# Mutating a minibinder against a cyclic nucleotide-binding protein

The target was a cyclic nucleotide-binding protein from Actinomycetes.

Target sequence: MPGGDKRKLTSTLTGYATFADCSKDDVAALVDAGGPFTLPAGWPLVQEGIPADACFVLTEGTALVFHQREQIAELGPGDLIGEMALLGGGQRRATVTSSSRVAGLRVEYDALRTLLSQRSALADAFRAVYDAHSD

Starting binder: QSYANRPEFTIRKGGKKESLDPGKQPESQFSDDQLEVFDAIDDFFQEAIKEGLLEEYLSNIPLAAKDIQEYLSKKLPDFDVEVKAEIYDLNQ

Backbone model:
Amino acid sequence: MPGGDKRKLTSTLTGYATFADCSKDDVAALVDAGGPFTLPAGWPLVQEGIPADACFVLTEGTALVFHQREQIAELGPGDLIGEMALLGGGQRRATVTSSSRVAGLRVEYDALRTLLSQRSALADAFRAVYDAHSD
Amino acid sequence: QSYANRPEFTIRKGGKKESLDPGKQPESQFSDDQLEVFDAIDDFFQEAIKEGLLEEYLSNIPLAAKDIQEYLSKKLPDFDVEVKAEIYDLNQ
Repeated sequence: MPGGDKRKLTSTLTGYATFADCSKDDVAALVDAGGPFTLPAGWPLVQEGIPADACFVLTEGTALVFHQREQIAELGPGDLIGEMALLGGGQRRATVTSSSRVAGLRVEYDALRTLLSQRSALADAFRAVYDAHSD
Repeated sequence: QSYANRPEFTIRKGGKKESLDPGKQPESQFSDDQLEVFDAIDDFFQEAIKEGLLEEYLSNIPLAAKDIQEYLSKKLPDFDVEVKAEIYDLNQ
């Protein structure tokens, strides 16, 4: 059963545009570095100005992005959360909270940094999302 | 300045004690009791979103924890669910 969850996540993530330039082996390594997660609606995944320790890849549900209490975006399946603090190195100005039950992959920053140093296609994918979300 | 982290849940029923830590494990790994509490938390917040209360709860996590605890005590009377929100100081 646990191995089945990770195979499902790998198959699902491989189909997303975010990982289109990544091999199946790259995506499997990402899934192995983390684990599946579920959150209820209304749950903050990242809070503006507060340290974060993990990235999330959504596979189910929706999340809202707030900057200074103003909703500026909605995220859904295939989207990354937490990449700004990972790659930017500084404080970020966005809160991301679930607006439905959400599920996906959670990877802690320590494991993720090691993995991205080893797999350039994954590093490029995360950088592309960061660039698209940056001001 | 200060902030609150995500609420933490301690579930007690039938002499057993469990933590519920949303976001660190998949729903497939929840016990039946954990799932029942999780579903109730989800119901609470889905209604809060419909009522336009999400922003208020995001800006006041201790209020959210208090209201969740009151909701759970009524919705799941056989459970004793402790809801905690830790307060952190923001360093500038």

Every structure and binding verdict here was computed from a model of the interface, not measured.

## I41S/I49Y

The I41S/I49Y candidate was predicted to bind far less tightly than the starting design, which remained the baseline. In the binder's first helix, I41 had rested against target P40 and W43, whereas serine only grazed P40. Tyrosine at binder position 49 traded target S99 for L64. Lost hydrophobic cover was a plausible cost, though either mutation could have been responsible.

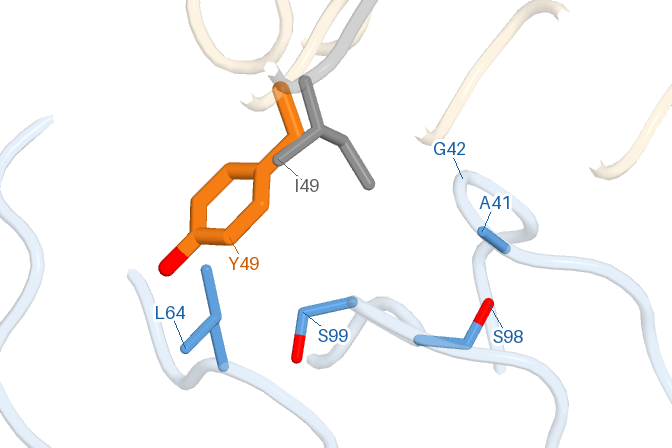
I49Y beside target A41, L64 and S99, with the old side chain gray, the new one orange and target residues blue. Only one of the repeated predictions is pictured each time, with dashes for its possible hydrogen bonds; only those that persist from model to model count as bonds in the text.

## Q25M/I49V

Q25M/I49V was predicted to be detrimental to binding and was dropped. Binder loop residue 25 kept its backbone hydrogen bond to target T38, but the shorter valine at binder position 49 hardly reached target S99. That loosened contact seemed the likelier cause.

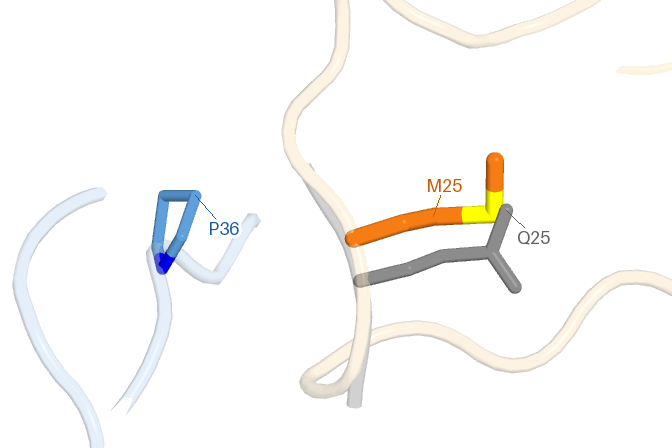
Q25M beside target P36.

## P26A/F45Q

With P26A/F45Q, predicted affinity improved. Binder F45, in the first helix, had lain against target A41, G42 and W43. Glutamine kept the A41 contact and added a hydrogen bond to the G42 backbone, suggesting that this target loop suited a polar partner.

Binder A26 touched target P36 as proline had. Nearby, binder F30 gained contact with target T38 while binder E27 lost it. Neither mutation was tested alone, and both entered the baseline.

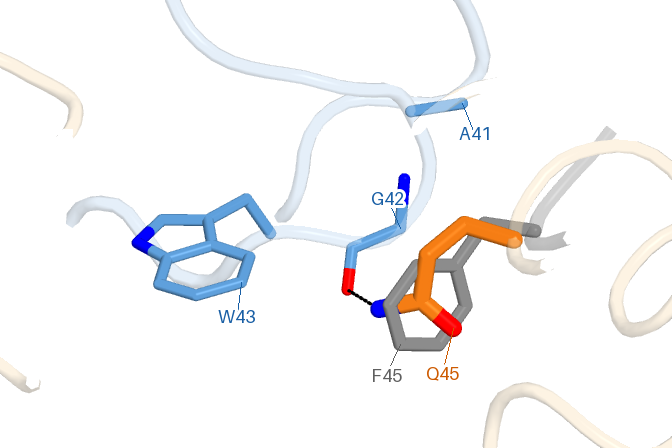
F45Q beside target A41, G42 and W43.

## Y3L/D42Q

Against the new baseline, Y3L/D42Q ranked lower for predicted binding and was discarded. Binder D42 had formed a salt bridge with target R101. Neutral glutamine preserved the hydrogen bond to the backbone of target A41 but gave up that charge pairing, a likely source of the penalty. Binder G23 also lost its bond to target T38. Binder position 3, without a stable contact in this baseline, merely brushed target Q47 as leucine.

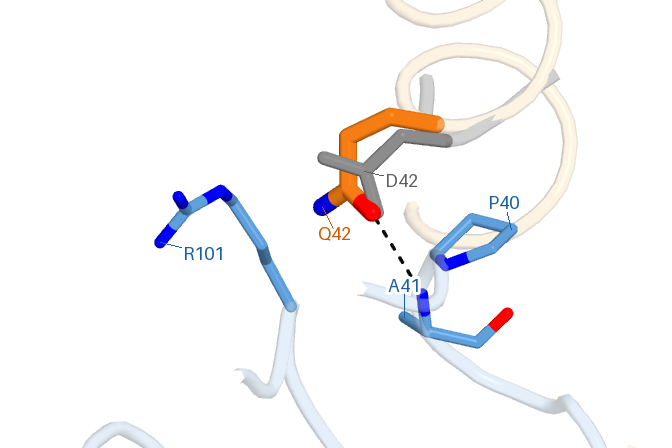
D42Q beside target P40, A41 and R101.

## G23W/A26L/N91I

For G23W/A26L/N91I, the affinity prediction pointed down, and the baseline stood. Tryptophan reached target L39, L45, F56 and R106, but the backbone hydrogen bond between binder G23 and target T38 disappeared. Binder L26 touched target D5 as well as P36, while binder residue 91 stayed uninvolved. The added packing may not have repaid the lost bond.

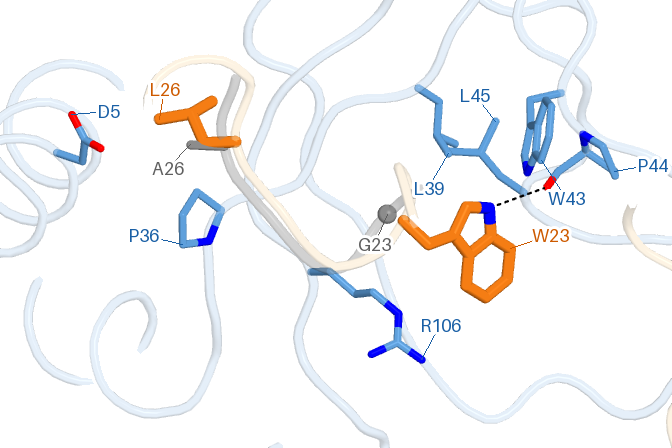
G23W and A26L among target D5, P36, L39, L45 and R106.

## G23Q/I49Y/E55W

When the binder took on G23Q/I49Y/E55W, its computed affinity fell sharply, so none was kept. Glutamine replaced the glycine's bond to target T38 with glancing contacts, and binder Y49 left target A41 and S99 for L64. In the second helix, binder W55 settled against target F66, Q68 and R69. The changes at positions 23 and 49 echoed earlier losses and could have masked any benefit from tryptophan.

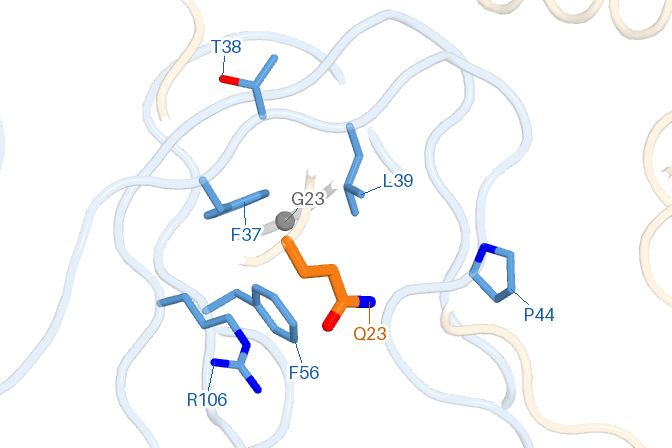
G23Q near target F37, T38, L39 and R106.

## F38Y/I41K

The F38Y/I41K candidate was expected to bind far less tightly than the baseline and was rejected. Binder F38 had nestled among target T38, L39, P40 and R101, with binder I41 also against P40. The candidate could not be placed reliably on the target, so its contacts offered no explanation. A hydroxyl and a charge may have been unwelcome at these nonpolar contacts.

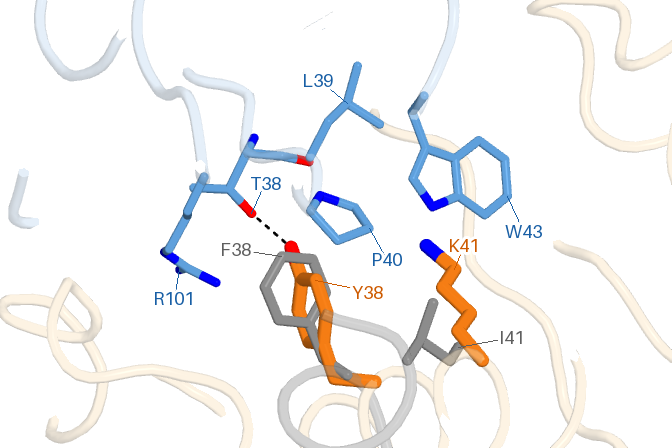
F38Y and I41K with target T38, L39, P40, W43 and R101.

## R6K/Q29E

R6K/Q29E was predicted to be neutral for binding and was not adopted. Binder R6 had sat near the similarly charged target R106. Lysine instead lay along target W43, P44 and L45, hydrogen bonding to the L45 backbone. Binder residue 29 still only skimmed target P36, and binder L54 lost contact with target F66. The gains and losses may have cancelled.

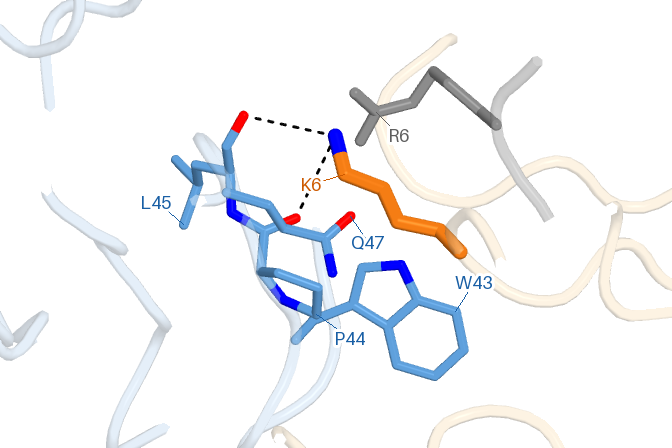
R6K near target W43, P44, L45 and Q47, with the old binder laid onto the new pose.

## Q46L/E55F

Q46L/E55F improved the modeled affinity. Binder Q46 had scarcely reached target A41, and binder E55 had only grazed target F66 and R69. Leucine and phenylalanine turned these into close contacts, while binder I49 also gained target G42.

An aromatic ring can lie against both another ring and an arginine side chain, which may explain the fit at position 55. The credit belonged to the pair, and both joined the baseline.

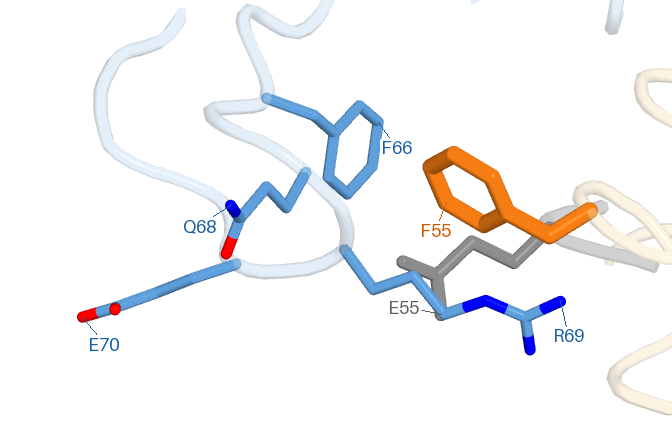
E55F beside target F66, Q68, R69 and E70.

## G23M/F55D/L90N

Compared with that baseline, G23M/F55D/L90N ranked lower for predicted binding and was set aside. Methionine exchanged the glycine's bond to target T38 for contacts with target L39, F56 and R106, although neighboring binder residues formed new bonds to T38. Binder D55 made a salt bridge with target R69 but abandoned F66, and binder N90 let go of target P51. The new polar interactions apparently did not cover the losses.

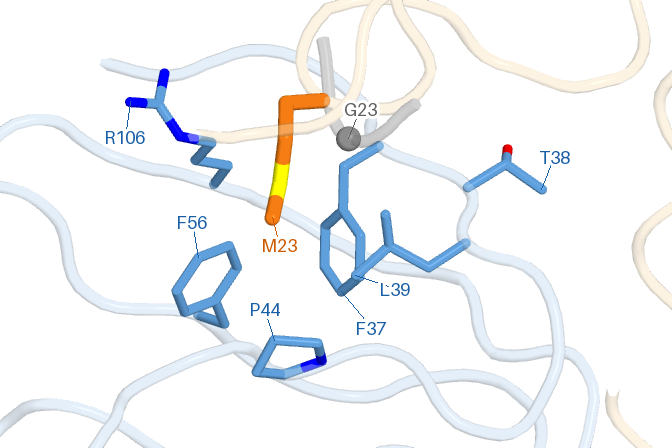
G23M near target T38, L39, F56 and R106.

## Q45Y/Y88W

Q45Y/Y88W came back with predicted affinity down, leaving the baseline unchanged. Tyrosine covered target A41, G42 and W43 much as the original phenylalanine had, but lacked glutamine's hydrogen bonds to the A41 and G42 backbone. This again argued for glutamine, although binder residue 88 also lost its contact with target P51.

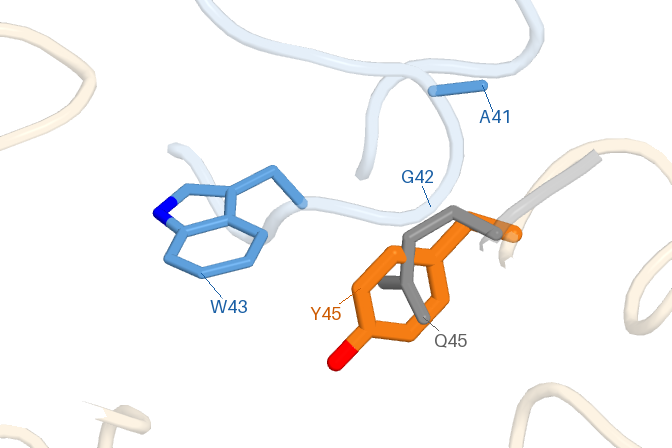
Q45Y beside target A41, G42 and W43.

## F38W/L54F/F55E

With F38W/L54F/F55E, computed affinity dropped steeply, and the candidate was discarded. Binder W38 kept the same partners, and binder F54 added target L64. However, binder E55 lost target F66 and hardly touched R69, while binder I49 came away from target G42 and S99. Losing the ring at 55 probably hurt, and the bulkier residues may have shifted the helices.

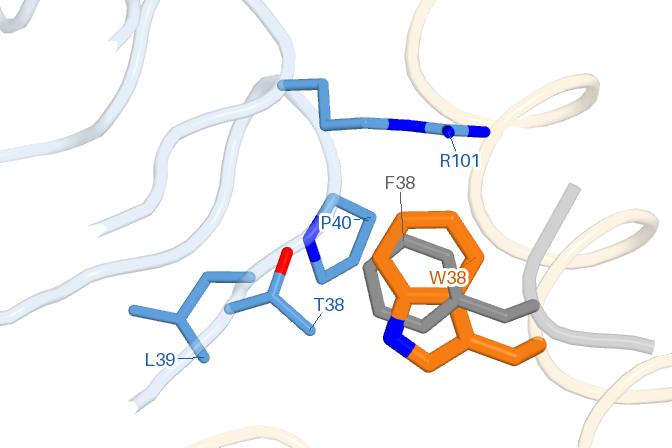
F38W among target T38, L39, P40 and R101.

## G23D/F30L/D42W

The G23D/F30L/D42W candidate was predicted to bind much more weakly than the baseline and was not kept. Binder G23 and F30 had both engaged target T38, and binder D42 had paired with target R101, a salt bridge tryptophan cannot make. No trustworthy bound structure emerged, so the loss could not be traced to particular contacts.

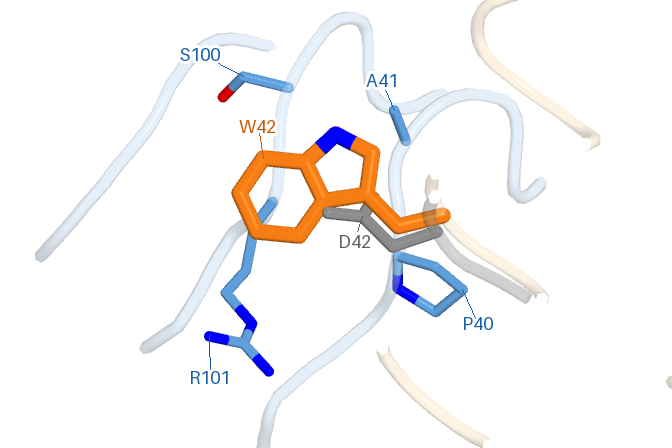
D42W with target P40, A41, S100 and R101.

## S2R/Q25K/A64Q

S2R/Q25K/A64Q was predicted to benefit binding and became the baseline. The mutated sites explained little: binder R2 made no lasting contact, K25 kept the existing backbone bond to target T38, and binder Q64 only brushed target W43. The effect may have been indirect, since binder R6 gained contact with target P44 and a hydrogen bond to target Q47.

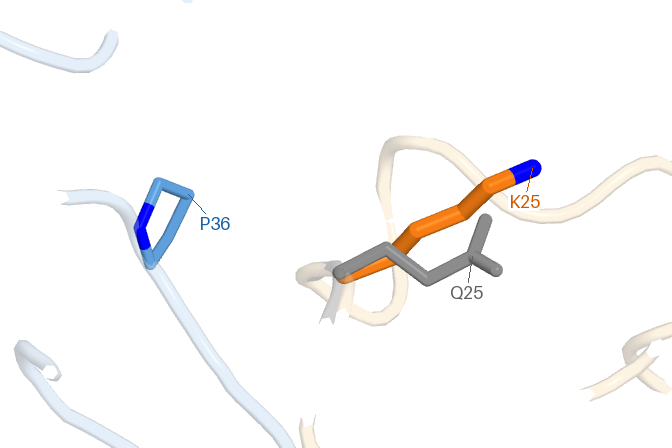
Q25K beside target P36.

## A26N/L54V

Set against the updated baseline, A26N/L54V ranked far lower for predicted binding and was dropped. Binder A26 had touched target P36, and binder L54 had spanned target G42, F66 and T97. Valine is shorter and less suited to helices than leucine, but with the candidate's placement uncertain, that explanation remained a guess.

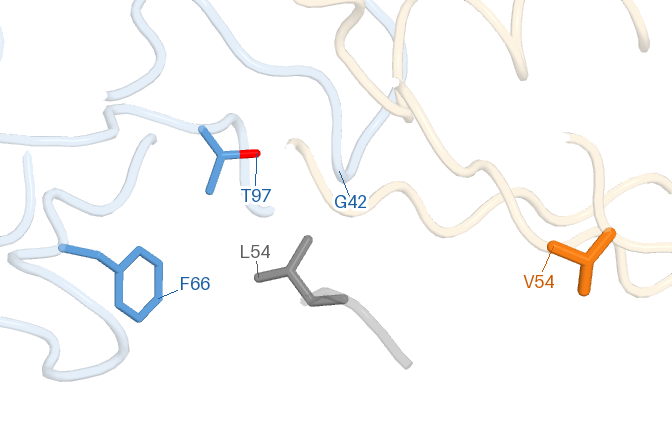
L54V near target G42, F66 and T97, with the candidate laid onto the earlier design's pose.

## F38I/L46D

For F38I/L46D, predicted affinity was sharply down, and neither mutation was retained. Isoleucine lost the phenylalanine's contacts with target T38, L39 and P40, keeping only a light touch on R101. Aspartate scarcely met target A41, where leucine had sat closely. Both changes removed hydrophobic packing, which new hydrogen bonds from binder K25 and E27 apparently could not replace.

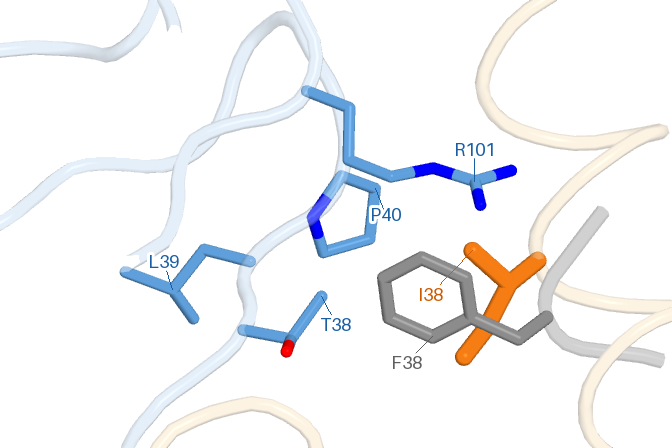
F38I among target T38, L39, P40 and R101.

## The best design and what the target favored

The best design carried S2R/Q25K/P26A/F45Q/Q46L/E55F/A64Q. It was predicted to bind far better than the start, with a confidently modeled interface.

Its sequence: QRYANRPEFTIRKGGKKESLDPGKKAESQFSDDQLEVFDAIDDFQLEAIKEGLLFEYLSNIPLQAKDIQEYLSKKLPDFDVEVKAEIYDLNQ

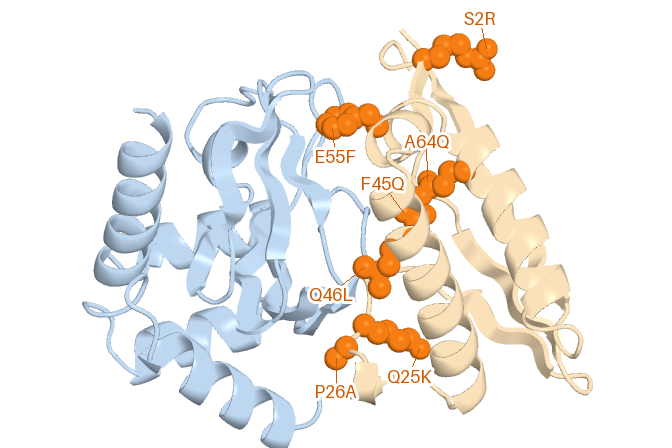
The whole complex, with the target pale blue, the binder pale orange and side chains that differ from the start as orange spheres.

The predictions favored a binder that covered the target's P40–W43 loop and held the strands nearby. Because mutations always came in groups, preferences at single positions were inferences.

Hydrophobic side chains of the right size appeared to carry much of the interface: binder F38 and I41 around target P40, binder L46 and I49 around target A41, and binder L54 and F55 against target F66. Polar groups were favored where they had specific partners, with binder D42 pairing with target R101 and binder Q45 bonding to the backbone of target A41 and G42.

In the binder's loop, positions 23 and 25 held target T38 through their backbones. Position 25 kept that bond with different side chains, whereas every candidate that replaced G23 fared worse.

The predictions argued against shrinking the hydrophobic contacts or making them polar, removing the charge at binder position 42, and placing aromatic rings at 45 or 49. Extra bulk at 23, 38 or 54 also appeared only in losing candidates, even when it touched more of the target.